A nanobody against a LytTR domain, mutant by mutant

The target is a LytTR family DNA-binding domain-containing protein from Weeksellaceae, and the sequence used here may be just one domain of it. The site spans a few strands, their neighbouring loops and a short piece of helix. Structures and outcomes alike are predictions, and no binding measurement stands behind any of them.

Target sequence: MYDDTIKDIIQKLNPEIFFKINRKFIVNKEAVTEIIKHSSQKVEIKLFPEPEVNAEVFISKMQIAECLNWLNK

Starting nanobody: DVQLVESGGGLVNPGGSLRLSCAASGRTFSRRSMGWFRQAPGKEREFVVAISSSGSTKDAVSLEGRFTISRDNAKNTVYLQINSLRPEDTAVYYCASFFHRLDIDGIYILGVDYWGQGTLVTVSS

Structure prediction before any mutation:
């Protein structure tokens, strides 16, 4: 395990401007370029710069309501 | 620290065109993805268009391709060409610099870390 875990990185970031949308992505609002609501439990986001992993990015199900509220502030 | 200075805003007629510039200083521009955002009165700042360090672009779909970004790495400058201007395009336009960090656990941290002061574009009605 390296010293810089995701938990350590989150603790150093300003939580008012960064949000962990799922296990793989921590973003500020400006990195979110599009929101696609497939259903109430399946919300996709588009990001810029595009991640090297060319896969669809979803908000974690448990975080959807909080994340959408954060995005609209 | 990076400083971004926008220019080229002003008053234009509907249907017209305008070219905005964003001069970057203080660090290596060529490794950065850059973008343009705008904020209309009473609205949140919204994404317009962005360009990666390699030249790939992404635009907001709702803007129907009327906004074109380009970059000149030799001049540390990003441009925004706005065509077929409409009154709803009236806003303060901001240049932005993106950061991207992939940590050793494969976790992406993405965001905008530097903003310009903005340049006002007014489309007469």
């Amino acid at each position: 395990m390296y010293d810089d875990t995701i938990k350590d990185i989150i603790q150093k970031l300003n939580p008012e401007i960064f949000f962990k949308i799922n296990r793989k992505f921590i973003v500020n609002k400006e990195a979110v370029t599009e929101i696609i609501k497939h259903s109430s439990q399946k919300v996709e986001i588009k990001l810029f710069p595009e991640p090297e992993v060319n896969a669809e990015v979803f908000i974690s199900k448990m975080q959807i309501a909080e994340c959408l509220n954060w995005l609209n502030k | 620290d990076v400083q971004l200075v926008e220019s080229g805003g002003g008053l234009v007629n509907p249907g017209g065109s305008l070219r905005l510039s964003c001069a970057a200083s203080g660090r290596t521009f060529s490794r950065r993805s850059m973008g343009w955002f705008r904020q209309a009165p009473g609205k949140e700042r919204e994404f317009v268009v962005a360009i990666s360090s390699s030249g790939s672009t992404k635009d907001a779909v709702s803007l129907e391709g009327r906004f074109t970004i380009s970059r000149d790495n030799a001049k540390n400058t990003v441009y925004l060409q706005i065509n077929s201007l409409r009154p709803e395009d009236t806003a303060v336009y901001y240049c932005a610099s993106f950061f991207h960090r992939l940590d050793i656990d494969g976790i992406y941290i993405l965001g905008v870390d530097y903003w310009g002061q903005g340049t006002l574009v007014t489309v007469s009605s």

Numbering runs sequentially along each chain rather than following an antibody scheme. In the starting model, the nanobody's CDR3 lies along the target strand F25–V27, with its Y108 and L110 making backbone hydrogen bonds to target K24, I26 and N28. Nanobody S33, A50, K58 and F98 gather around target F48, while framework residues F37 and W115 meet target E30. All mutations are in the nanobody, and each mutant is built on and compared with the running best, initially this starting design.

G111N makes predicted binding much weaker. The CDR3 glycine only grazes target N28 and A31, yet with asparagine there the complex cannot be modelled reliably. Position 111 lies between two residues whose backbones hydrogen-bond to target N28, so it may need glycine's small size or its unusual backbone freedom.

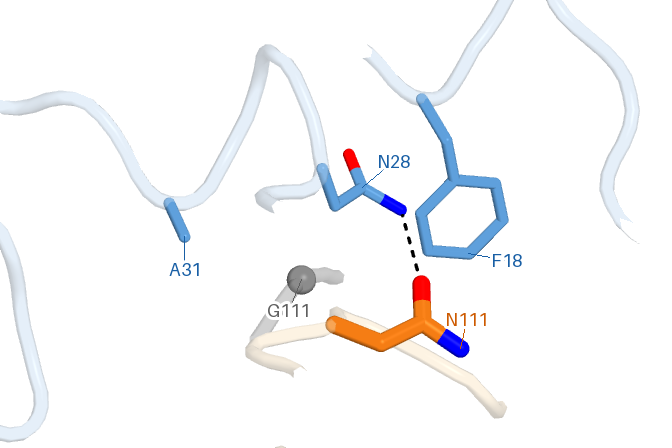
G111N near target F18, N28 and A31, with the old side chain in gray, the new one in orange and target residues in blue. Dashes in these pictures mark polar contacts in a single prediction; the text follows the consensus of the predictions, so the two can differ.

A50L+I109F is predicted to be very harmful. Originally, A50 in CDR2 rests against target F48, and I109 in CDR3 against target I9 and I26. Both replacements keep the hydrophobic character but add bulk. Crowding is plausible, though the mutant has no trustworthy pose and either mutation could be responsible.

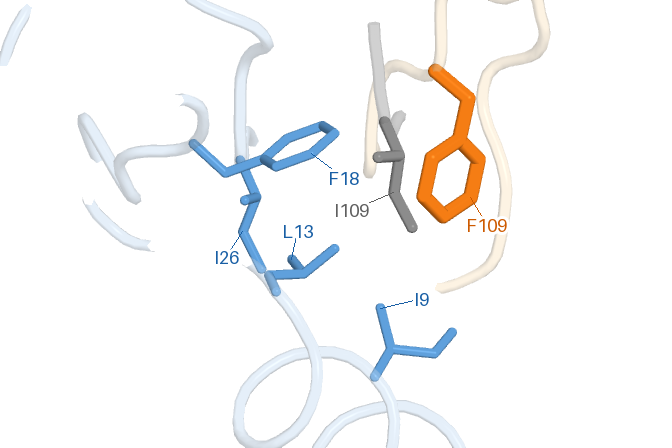
I109F with target I9, L13, F18 and I26.

With G111N+V112N, predicted binding is far weaker, and the nanobody's placement is uncertain. The original V112 lies against target E30 and hydrogen-bonds through its backbone to target N28. Since G111N does comparable damage alone, this mutant says little about a polar residue at 112.

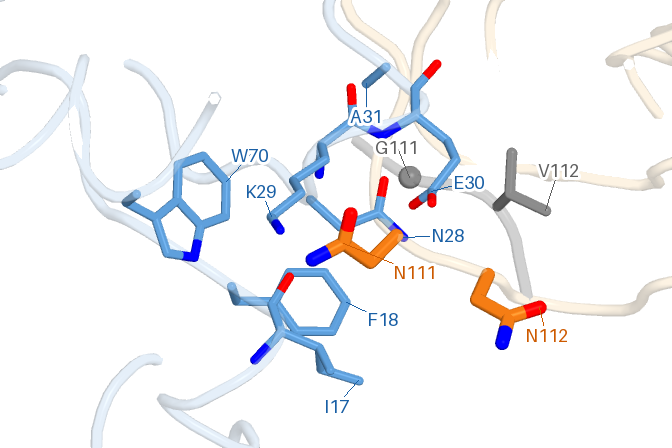
V112N and G111N, laid onto the earlier design's pose, with target N28, K29, E30 and A31 among the residues drawn.

Y108V+G111N+V112I also gives much weaker predicted binding, with no dependable model of the complex. In the running best, the ring of Y108 covers target F25, P51 and V53, a span valine is unlikely to match. Isoleucine at 112 adds only one carbon. The presence of G111N again prevents a verdict on either.

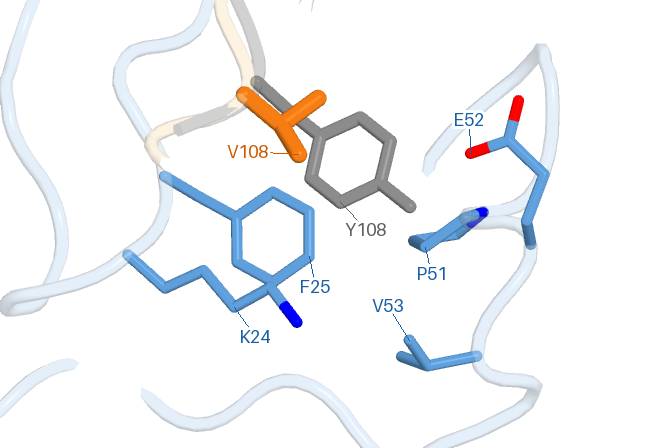
Y108V with target K24, F25, P51, E52 and V53.

Predicted binding is weaker for A50L+L110F. The CDR3 leucine normally nestles among target F25, V27 and L47, where a rigid aromatic ring might fit poorly. No convincing pose emerges to check this. Both mutants containing A50L lose ground, but each carries a second enlargement that could be to blame.

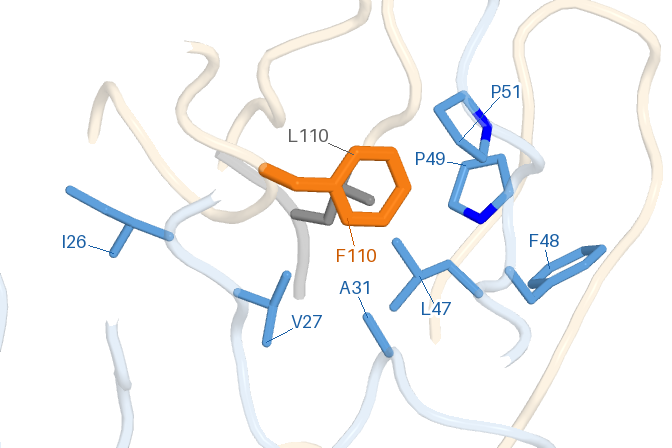
L110F with target I26, V27, A31, L47, F48, P49 and P51.

I104L+D105N+G111L is predicted to be harmful, and leaves the binding geometry unresolved. Of these CDR3 residues, I104 has no consistent contact and D105 just brushes target M1 and K24. Suspicion therefore falls on the loss of the glycine, although the three effects cannot be separated.

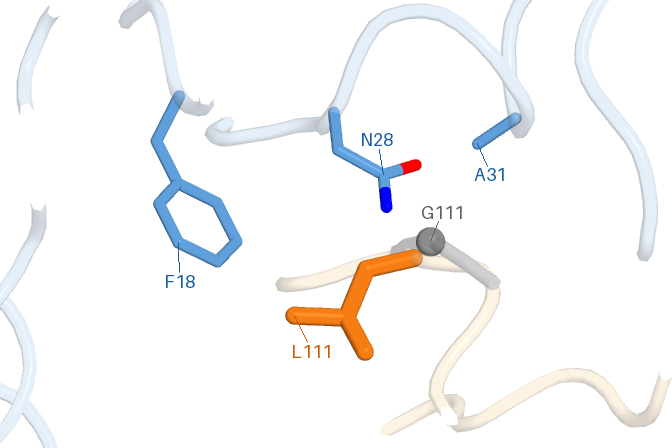
G111L with target F18, N28 and A31.

G111S weakens predicted binding sharply. Serine is a very modest step up from glycine, yet it too leaves no reliable pose beside target N28 and A31. Together with G111N, this suggests that the position has almost no room, or needs a backbone shape that side chains disfavor. A residue with little contact can still be essential.

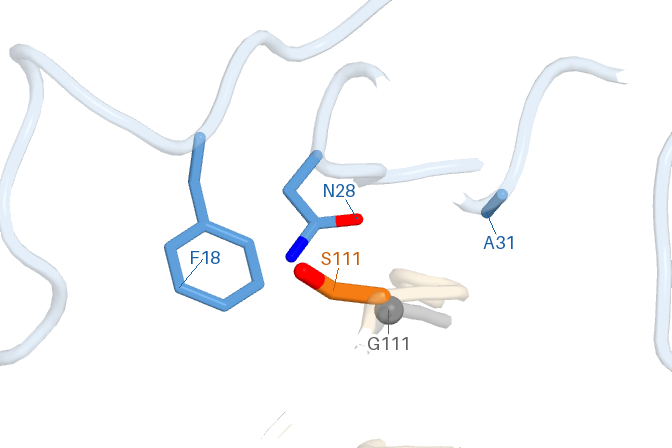
G111S, laid onto the earlier design's pose, with target F18, N28 and A31.

F98Y is predicted to be helpful and becomes the running best. Before and after, this CDR3 ring sits against target F48 and P49. Tyrosine keeps the aromatic face and adds a hydroxyl, which may suit a partly exposed edge, but the unchanged contacts do not explain the gain.

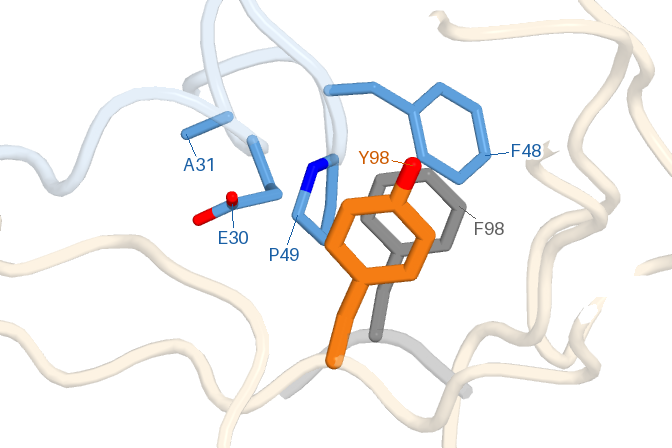
F98Y with target E30, A31, F48 and P49.

With S52K+I104S+I107V, predicted binding is stronger, and all three mutations carry forward. In CDR2, S52 hardly reaches target F48, whereas K52 lies along target F48 and P49 and forms a salt bridge with target E50. Lysine suits this spot, offering a hydrocarbon stem to the rings and a positive tip to the acid. In CDR3, position 104 stays clear of the target and V107 keeps isoleucine's contact with target I26. Elsewhere, nanobody K58 loses touch with target T33. The lysine at 52 is the likeliest source of the gain, though it is not tested alone.

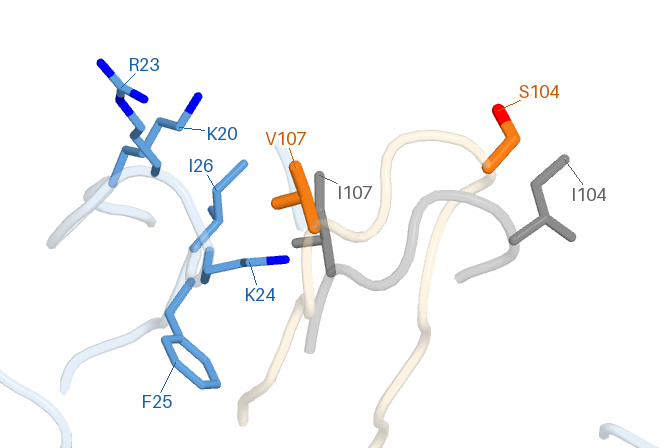
I107V and I104S with target K20, R23, K24, F25 and I26.

Y114N is predicted to be harmless, with no real gain, so the running best stays. The CDR3 tyrosine makes only glancing contact with target T5, and asparagine makes no lasting contact at all. The ring apparently contributes little.

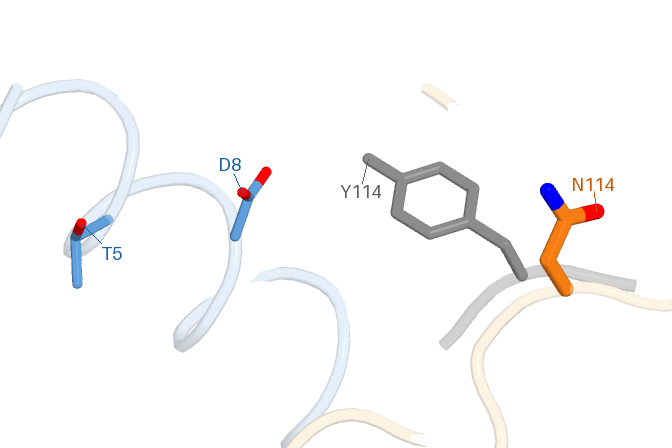
Y114N with target T5 and D8.

Y114H leaves predicted binding about the same and is not kept. Histidine also fails to engage the target, and nanobody K52 loses its contact with target P49 at no evident cost. Two different replacements thus point to a tolerant position at the rim.

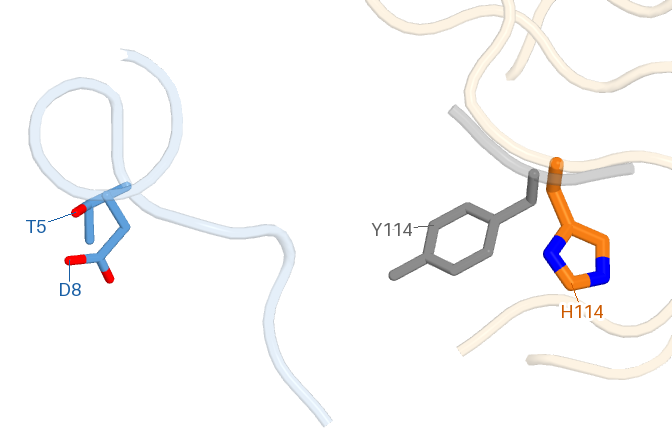
Y114H with target T5 and D8.

For K52S+K58V+Y98F, predicted binding is much weaker. All three positions still touch target F48, and F98 still meets target P49, but serine at 52 gives up both P49 and the salt bridge to target E50. That lost charge pair is a reasonable explanation for part of the drop. The mutant also undoes the helpful F98Y, and the effect of valine at 58 is unknown.

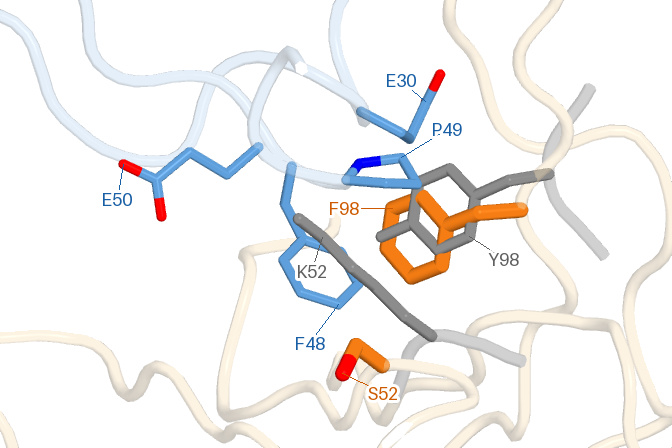
Y98F and K52S with target E30, F48, P49 and E50.

K58L+H100L strengthens predicted binding and takes over as the running best. In CDR2, L58 keeps the contact with target F48 and regains the one with target T33. In CDR3, H100 touches only target P49, while L100 reaches target P51 too. Nanobody K52 lets go of P49 but retains its salt bridge. Nonpolar leucines plausibly suit the phenyl ring, threonine methyl and prolines here better than lysine and histidine do, though the credit belongs to the pair.

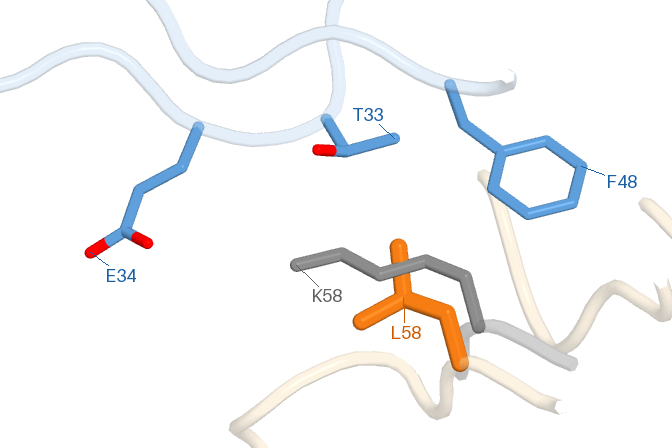
K58L with target T33, E34 and F48.

L58G+L110A+G111F is predicted to be severely harmful, and the nanobody finds no reliable placement. The mutations strip away the side chain covering target T33 and F48, shorten the one lying against target V27, A31, L47 and P49, and put a large ring at the sensitive position 111. Any of these could matter.

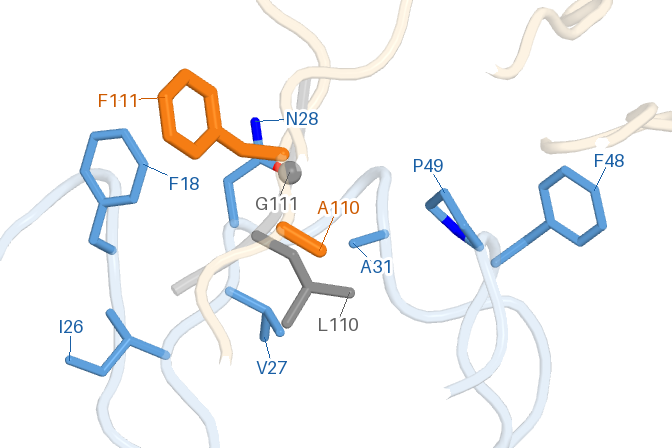
L110A and G111F with target F18, I26, V27, N28, A31, F48 and P49.

Predicted binding is far weaker with D103Y+Y108F+L110S. The backbone hydrogen bonds at 108 and 110 survive, but S110 loses all of leucine's packing against target V27, A31, L47 and P49. F108 keeps target F25 and P51 while dropping E52. Meanwhile, Y103 gains contacts with target Y2, D4 and I9 that aspartate lacked, and nanobody D105 and V107 pick up target I6. The likely reading is that new contacts near the target's N-terminus cannot make up for an emptied hydrophobic patch, although L110S is not isolated.

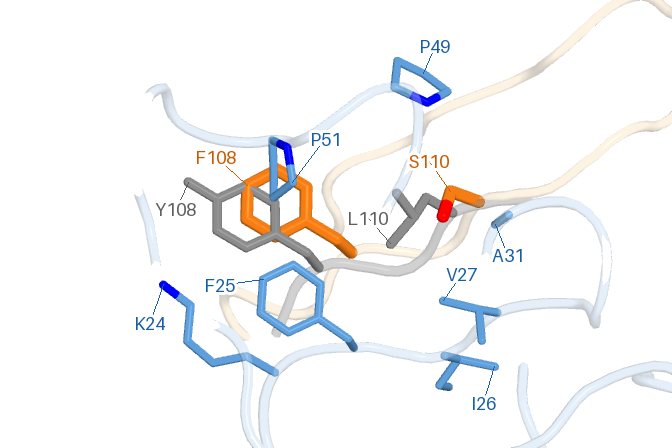
L110S and Y108F with target K24, F25, I26, V27, A31, P49 and P51.

Y98F+V107I is predicted to be harmful. These two reversions keep their own partners, target F48 and P49 for position 98 and target I26 for position 107. Nearby, nanobody L100 loses target P51 and Y108 gains target V53. The shifts offer no clear explanation, but the result agrees with the earlier preference for tyrosine at 98.

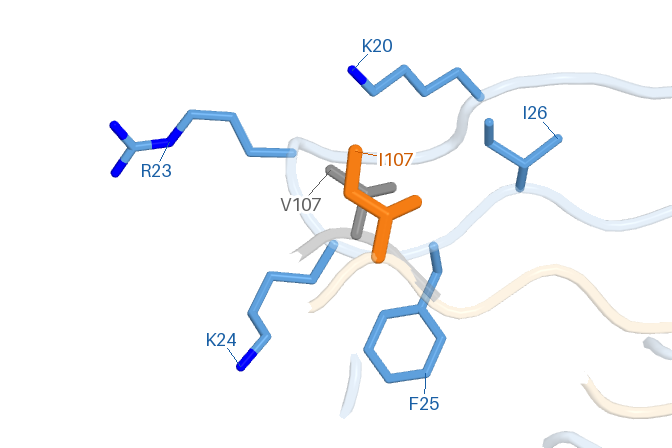
V107I with target K20, R23, K24, F25 and I26.

The best design overall carries S52K+K58L+F98Y+H100L+I104S+I107V. Its predicted binding is much stronger than that of the starting nanobody, and its interface is modelled with confidence, including a salt bridge from framework R45 to target E30.

Final nanobody: DVQLVESGGGLVNPGGSLRLSCAASGRTFSRRSMGWFRQAPGKEREFVVAIKSSGSTLDAVSLEGRFTISRDNAKNTVYLQINSLRPEDTAVYYCASYFLRLDSDGVYILGVDYWGQGTLVTVSS

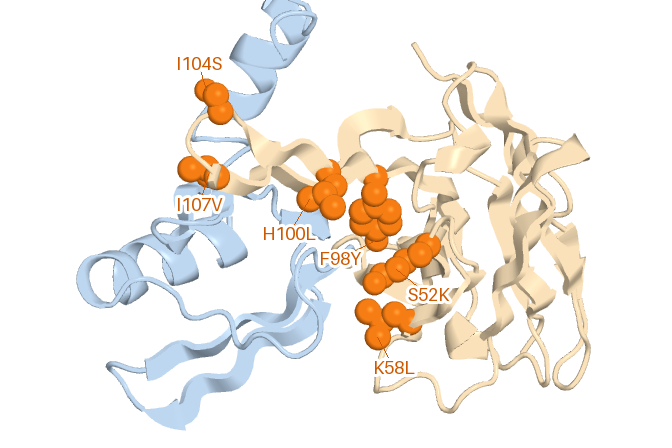
The whole final complex, with the target in pale blue, the nanobody in pale orange and side chains that differ from the start as orange spheres.

The predictions favor a binder whose CDR3 pairs its backbone with target K24, I26 and N28 and backs those bonds with hydrophobic packing. In the best design, that means Y108 over target F25 and P51, aliphatic residues at 107 and 109 on target I26, and L110 against target V27, A31 and L47, followed by glycine at 111.

Around target F48 and its neighbouring prolines, the predictions favor tyrosine at nanobody position 98, leucines together at 58 and 100, and a lysine at 52 that can reach target E50. Position 114 tolerates change. The clearest thing to avoid is replacing G111, even with serine. On the less direct evidence of combined mutations, the predictions also argue against shrinking L110, giving up K52, or adding bulk at 50 along with 109 or 110.